Antibody variants against a phage tail protein

A loop phenylalanine stands out on the target, a phage tail protein, amid a run of hydrophobic residues. Helices carrying several acidic side chains form another part of the site.

Target sequence: MTNYTTIAGDMWDGIAYKTLGDETYTDKIIKANPEFRRLFVFPAGIVLNIPDPEPRVAGGLPPWKRGQG

Starting antibody Fv: VH: EVQLVQSGAEVKKPGSSVKVSCKASGGSFSSSRISWVRQAPGQGLEWMGVILPRFGITDYAQKFQGRVTITADESTSTAYMELSSLRSEDTAVYYCARTLSDRSGKYGYYWGQGTLVTVSS VL: NFMLTQPHSVSESPGKTVTISCTRSSGNSWEFLVQWYQQRPGSAPTTVIYRNKPLSSGVPDRFSGSIDSSSNSASLTISGLKTEDEADYYCQSFDYSKLRVVFGGGTKLTVL

The predicted pose of the binder on its target:
Amino acid sequence: MTNYTTIAGDMWDGIAYKTLGDETYTDKIIKANPEFRRLFVFPAGIVLNIPDPEPRVAGGLPPWKRGQG
Amino acid sequence: EVQLVQSGAEVKKPGSSVKVSCKASGGSFSSSRISWVRQAPGQGLEWMGVILPRFGITDYAQKFQGRVTITADESTSTAYMELSSLRSEDTAVYYCARTLSDRSGKYGYYWGQGTLVTVSS
Amino acid sequence: NFMLTQPHSVSESPGKTVTISCTRSSGNSWEFLVQWYQQRPGSAPTTVIYRNKPLSSGVPDRFSGSIDSSSNSASLTISGLKTEDEADYYCQSFDYSKLRVVFGGGTKLTVL
């Protein structure tokens, strides 16, 4: 689990894309942060728990780690 | 392309109900936010409520709490707004508006064409 | 819970520049995030600006948005005014603590 601090105007699917590389992780992130499930457009400064993705590919860093550099 | 197509105009008697549909195309229906906004003749925009179709979660403006029900049917990509106990002051154009989650930074509402509801005896 | 205040009307001549203000009421500490809608007479609103600055698809670049953090206000600026810009303009912001949005009262733009 890692943390993500929101910026103003963030939305769940955009957060999933930024943090885990794919909008399909939206439900997984919402489930890890049930107290915020009613938010659609975020203010800045909300700290979300970002779960580790299931590995998709052999040799696999999560998608959000592949862009380091 | 995002489009919202609403049902046709309706004339209703006081005390009855109206149910307006809003069929969405383009983008993911389940990941969108569908709001209902009305505009009485010569007046500004008035937010009524919202549904998040992914979870069936709704919220309503206090003014409409108890009279409005917003629903969604994911299989037809259609949202509905039902307003009960109609009064003459409910005469307005009713709009649906859709905000999509996106990765490109576009967060504007995409508006339906509006549905005129006239409440008269 | 907050209100958005817009001037009731503004007018200006073709080719000139107009600015429409949108001011959030005091007591809100959240970042001010504003969207702008254009409504021509007899038509549904259309989105002009989302998230303070980006233009909606098909909106000419003579439209621009800005935020002034120190005065809790946002502005829609239209340069090179055309008669087709004559419309009502609404600002809208989000109540982040809820699922709701707040609309300004609207501004009627008249182009002489």

Residues marked HC or LC belong to the antibody's heavy or light chain, each numbered sequentially, and all others belong to the target. Every structure here is predicted, and every binding outcome is computed from those structures rather than measured. Each trial is compared with the current lead, initially the starting design.

Trial 1. HC Arg33Leu, in CDR-H1, leaves predicted binding essentially unchanged. Neither version docks reliably, so there are no contacts to compare, and the starting design remains the current lead.

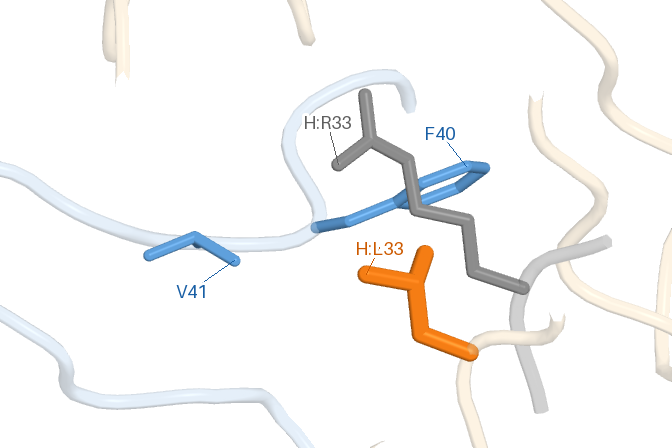
HC Arg33Leu with target Phe40 and Val41, showing the old side chain in gray, the new in orange and target residues in blue. Throughout, dashed lines are the polar contacts of just the one model drawn; some don't hold up in repeat predictions, and the text doesn't count them.

Trial 2. With LC Leu33Ile and LC Phe94Lys together, the design is predicted to bind worse. One mutation reshapes an aliphatic side chain and the other trades a ring for a charge, but without a dependable pose neither can be blamed. Both are dropped.

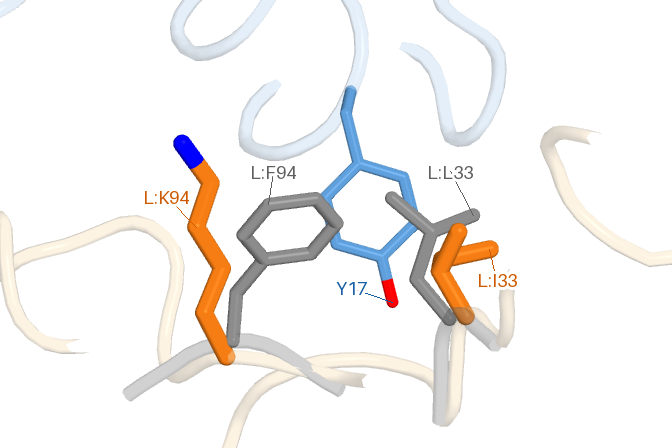
Overlay of LC Leu33Ile and LC Phe94Lys with target Tyr17.

Trial 3. HC Arg33Tyr improves predicted binding and becomes the current lead. A defined pose appears, with the tyrosine against target Met11, Trp12 and Phe40, the loop phenylalanine. This nonpolar patch probably suits a ring better than a charged arginine. Since leucine makes no difference here, hydrophobicity alone seems insufficient.

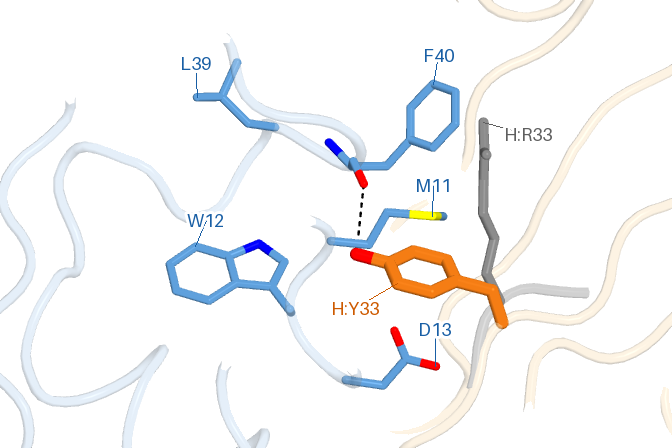
Overlay of HC Arg33Tyr with target Met11, Trp12 and Phe40.

Trial 4. LC Arg100Ile, in CDR-L3, has a neutral predicted effect and is not kept. Arginine only grazes target Phe40, and isoleucine finds no lasting partner, suggesting a peripheral position. Elsewhere, HC Ser31 settles against Glu23, while LC Arg51 approaches the similarly charged Lys18.

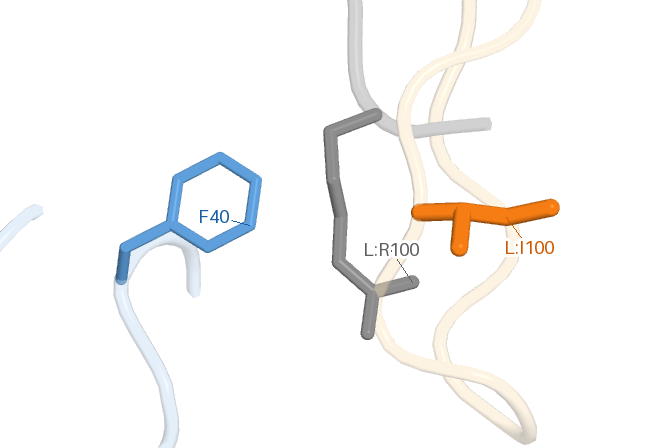
LC Arg100Ile with target Phe40.

Trial 5. After HC Ser31Thr, in CDR-H1, the modelled interaction is about as strong as before. Serine brushes target Asp13, Glu23 and Thr26, whereas threonine, with its extra methyl group, rests on Thr26. Phe40 gains contact with HC Ile57 but loses HC Trp47 and LC Val101. Serine stays.

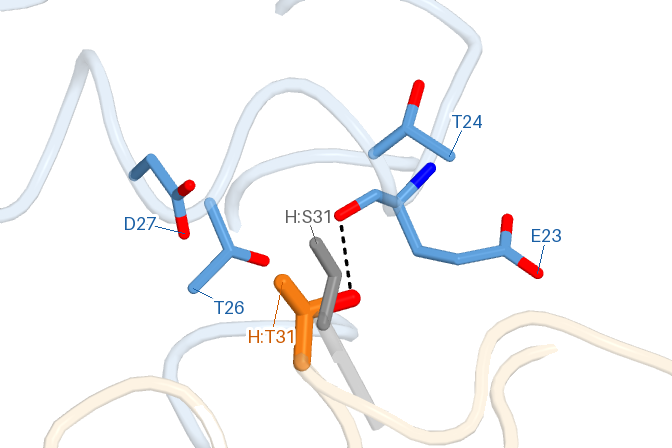
HC Ser31Thr with target Glu23, Thr24, Thr26 and Asp27.

Trial 6. HC Asp102Leu, in CDR-H3, reduces predicted binding and is discarded. The aspartate has no consistent target partner, yet the leucine variant no longer docks reliably. Direct contacts do not explain this, though the aspartate might support the loop's shape.

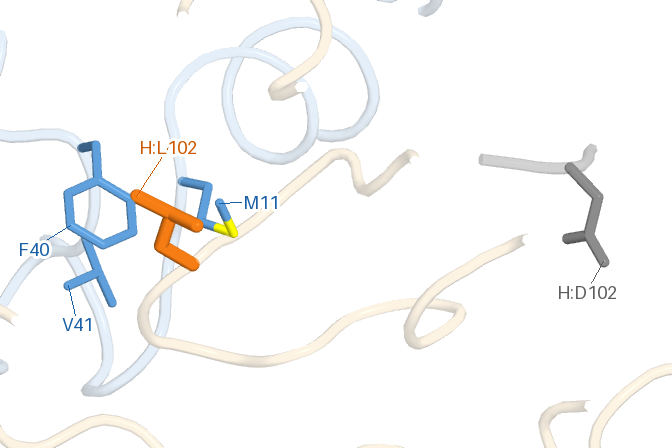
Overlay of HC Asp102Leu with target Met11, Phe40 and Val41.

Trial 7. LC Arg51Phe, in CDR-L2, is predicted to bind about equally well. Both side chains lie against target Gly9, but only arginine hydrogen-bonds to its backbone. That bond seems either dispensable or offset by the ring's packing. Arginine is retained.

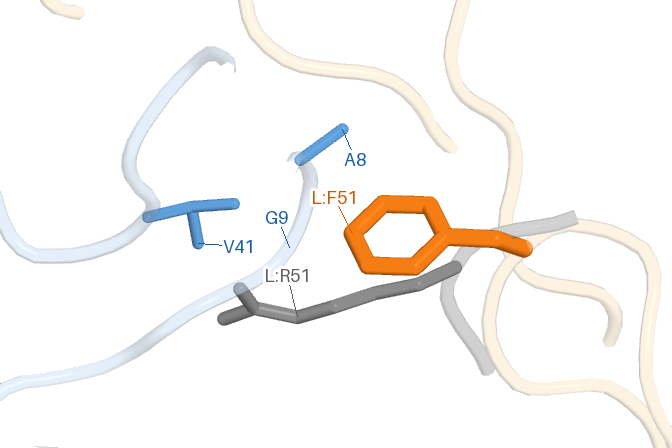
Overlay of LC Arg51Phe with target Ala8, Gly9 and Val41.

Trial 8. Pairing LC Trp30Met with LC Arg100Tyr leaves predicted binding unchanged. Methionine only skims target Pro43, where tryptophan makes fuller contact, and tyrosine gives up arginine's faint touch on Phe40. LC Tyr96 also loses a hydrogen bond to the Phe42 backbone. These losses appear tolerable, but neither mutation is kept.

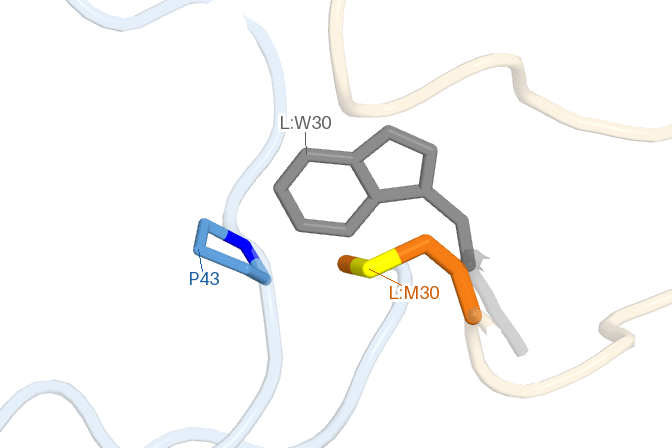
LC Trp30Met with target Pro43.

Trial 9. For HC Arg103Trp, in CDR-H3, the predicted effect is neutral. The indole lies against target Tyr17, which arginine hardly reaches, but HC Trp47 and LC Val101 come away from Phe40. Gain and loss may cancel, and the current lead stands.

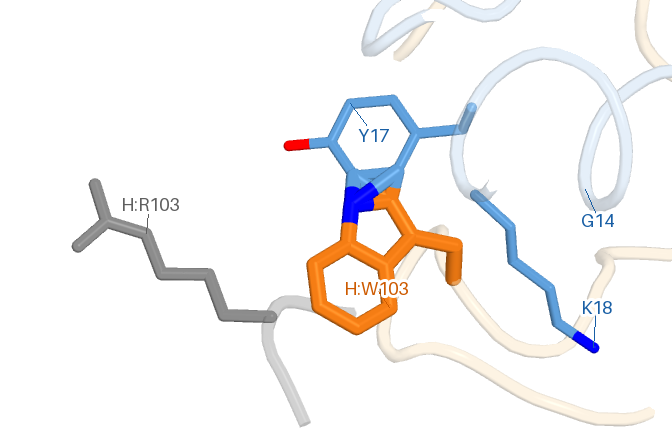
Overlay of HC Arg103Trp with target Gly14, Tyr17 and Lys18.

Trial 10. With HC Ser31Tyr, the modelled interaction gets stronger, and the mutation is carried forward. In place of serine's glancing contacts, tyrosine spreads across target Glu23, Thr24 and Thr26 and hydrogen-bonds to Asp27. HC Ser28 also meets Glu23. Threonine offers a hydroxyl too without helping, so the ring's reach and surface probably make the difference.

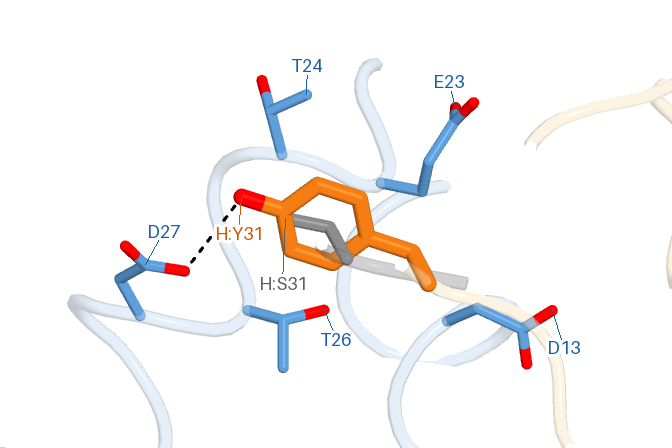
HC Ser31Tyr with target Glu23, Thr24, Thr26 and Asp27.

Trial 11. LC Leu99Tyr, in CDR-L3, makes no appreciable difference to predicted binding. Tyrosine preserves leucine's contact with target Leu39 and extends to Arg38, a reminder that a wider footprint need not be an advantage. Leucine stays.

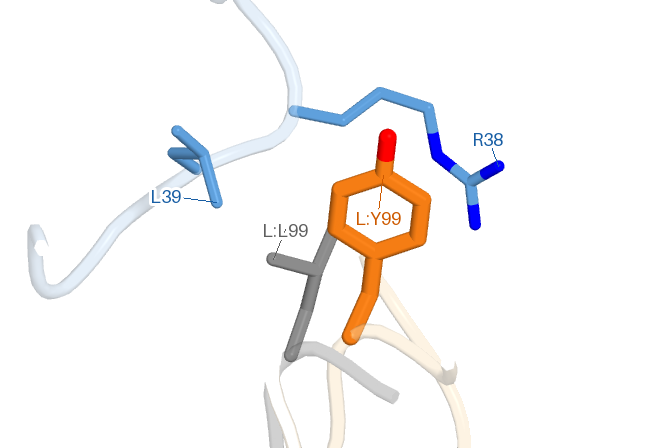
LC Leu99Tyr with target Arg38 and Leu39.

Trial 12. LC Glu31Leu plus LC Tyr96Leu has a negative predicted effect, and both are rejected. In the current lead, the glutamate touches target Ala8 and the tyrosine lies along Val41, Phe42 and Pro43, whereas the variant has no dependable pose. Removing a broad ring from that hydrophobic stretch is a plausible cause, but the two mutations are not tested separately.

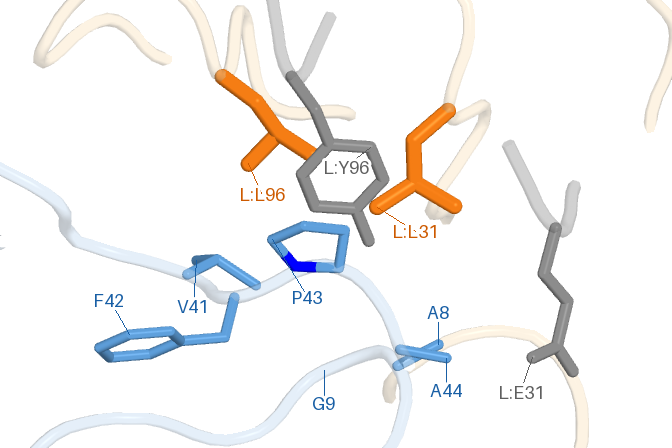
LC Glu31Leu and LC Tyr96Leu with target Ala8, Val41, Phe42 and Pro43.

Trial 13. Combining HC Ser101Leu and LC Trp30Glu makes the modelled interaction much stronger, and both enter the current lead. In CDR-H3, serine scarcely reaches target Asp13 and Gly14, while leucine fits against Asp13 and Tyr17. HC Tyr107 now rests on Asp13 and hydrogen-bonds to it and to the Gly14 backbone, although HC Ser28 leaves Glu23 and HC Arg103 loses its packing against Tyr17. In CDR-L1, glutamate replaces tryptophan's packing against Pro43 with light contact at Pro43 and Ala44. Better seating of CDR-H3 could explain the gain, but neither mutation can be credited alone.

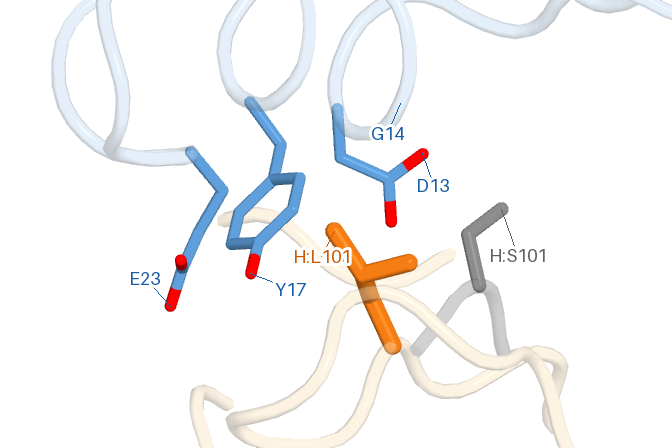
HC Ser101Leu with target Asp13, Gly14, Tyr17 and Glu23.

Trial 14. Predicted binding is unchanged by HC Ile57Asp, in CDR-H2. Aspartate keeps isoleucine's contact with target Arg37 and adds a salt bridge, while HC Tyr33 loses a hydrogen bond to the Trp12 backbone. That loss, or the cost of stripping water from the charges, may offset the ion pair. Isoleucine remains.

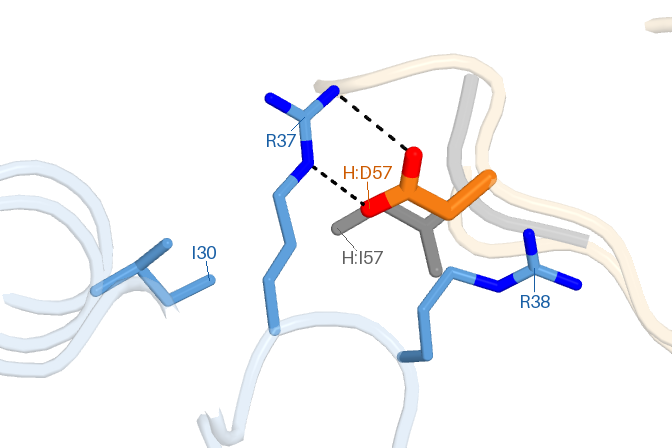
HC Ile57Asp with target Ile30, Arg37 and Arg38.

Trial 15. HC Phe55Asn, also in CDR-H2, is predicted to bind neither better nor worse and is not adopted. Phenylalanine leans on target Asp27 and Ile30, and asparagine keeps the Ile30 contact while hydrogen-bonding to Asp27. Meanwhile, HC Tyr31 loses its packing against Asp27 and HC Tyr33 meets Asp13. This mixed surface seems to accept either chemistry.

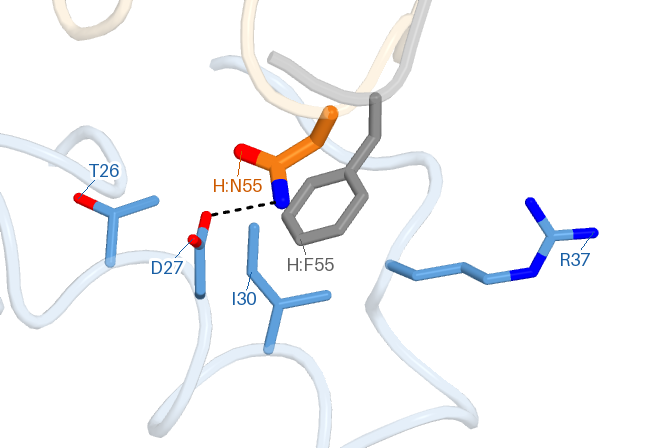
HC Phe55Asn with target Thr26, Asp27, Ile30 and Arg37.

Trial 16. LC Val101Trp, in CDR-L3, has a positive predicted effect and joins the current lead. Valine contacts target Phe40, whereas tryptophan sits against Val41. Phe40 also loses HC Trp47, but gains HC Ile57 and a hydrogen bond between its backbone and HC Tyr33. The bulky indole may settle the target loop more favorably between the two chains.

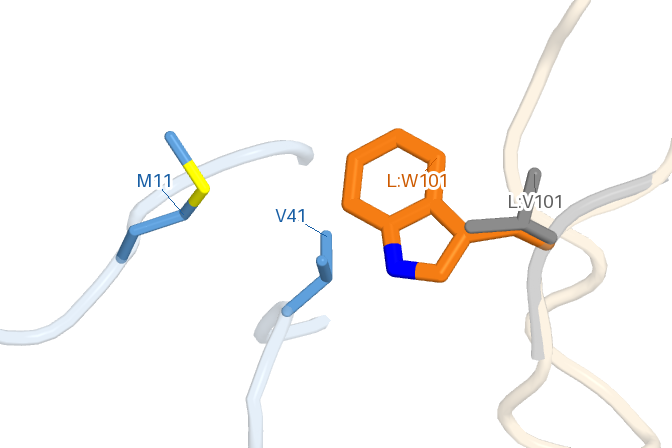
Overlay of LC Val101Trp with target Met11 and Val41.

Trial 17. The modelled interaction gets weaker with HC Tyr107Ser, so tyrosine stays. Its ring covers target Met11 and Asp13, and it hydrogen-bonds to Asp13 and the Gly14 backbone. Serine keeps a hydroxyl but holds no stable contact, presumably because it is too short. New packing of HC Tyr33 against Trp12 and HC Leu101 against Gly14 does not compensate.

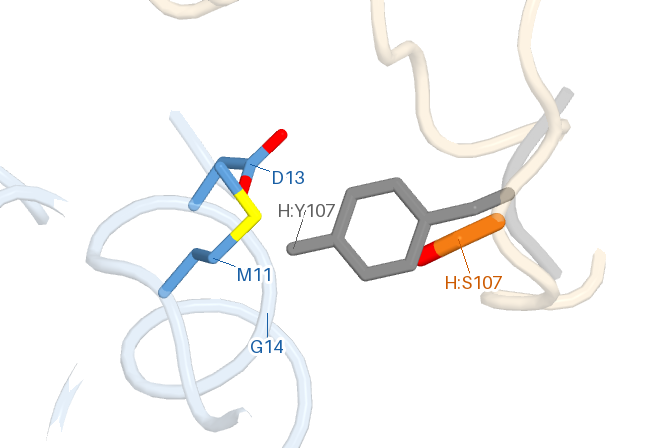
HC Tyr107Ser with target Met11, Asp13 and Gly14.

Trial 18. LC Trp101Met reduces predicted binding and is set aside. Like valine, methionine contacts target Phe40 instead of Val41. Phe40 loses its backbone hydrogen bond with HC Tyr33 and its packing with HC Asp59 and HC Ile57, the latter shifting to Arg37. Together, the variants here suggest that the indole's size and shape matter more than hydrophobicity alone.

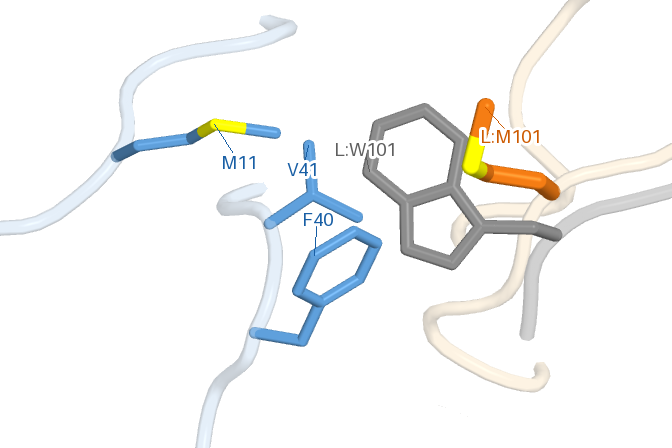
LC Trp101Met with target Met11, Phe40 and Val41.

The best design overall is the one from trial 16, which is predicted to bind far better than the start and has a confidently modelled interface. It carries HC Ser31Tyr, HC Arg33Tyr, HC Ser101Leu, LC Trp30Glu and LC Val101Trp.

Final sequence: VH: EVQLVQSGAEVKKPGSSVKVSCKASGGSFSYSYISWVRQAPGQGLEWMGVILPRFGITDYAQKFQGRVTITADESTSTAYMELSSLRSEDTAVYYCARTLLDRSGKYGYYWGQGTLVTVSS VL: NFMLTQPHSVSESPGKTVTISCTRSSGNSEEFLVQWYQQRPGSAPTTVIYRNKPLSSGVPDRFSGSIDSSSNSASLTISGLKTEDEADYYCQSFDYSKLRWVFGGGTKLTVL

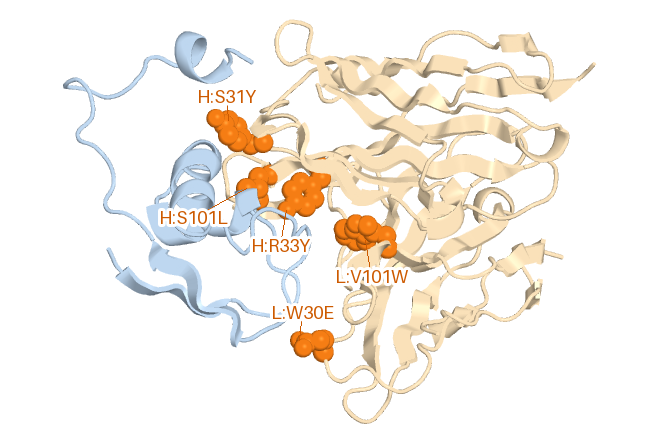
The whole final complex, with the target pale blue, the binder pale orange and side chains that differ from the start as orange spheres.

Against this target, the predictions favor tyrosines that both pack and hydrogen-bond. HC Tyr33 spans target Met11 and Phe40 and bonds to the Trp12 and Phe40 backbones, HC Tyr31 covers the helical surface from Glu23 to Asp27, and HC Tyr107 engages Met11, Asp13 and Gly14. Along the hydrophobic loop, the models favor a large aromatic side chain, LC Trp101, against Val41, with LC Phe94 and LC Tyr96 also lining that loop. HC Leu101, against Asp13 and Tyr17, and LC Glu30, at Pro43 and Ala44, are favored as a pair.

The predictions argue against shrinking HC Tyr107 or LC Trp101, replacing HC Asp102 with leucine, or making the paired mutations that remove LC Phe94 or LC Tyr96. They are more permissive at HC positions 55, 57 and 103 and LC positions 51, 99 and 100, where the substitutions tried, even those adding a contact or salt bridge, leave predicted binding about the same.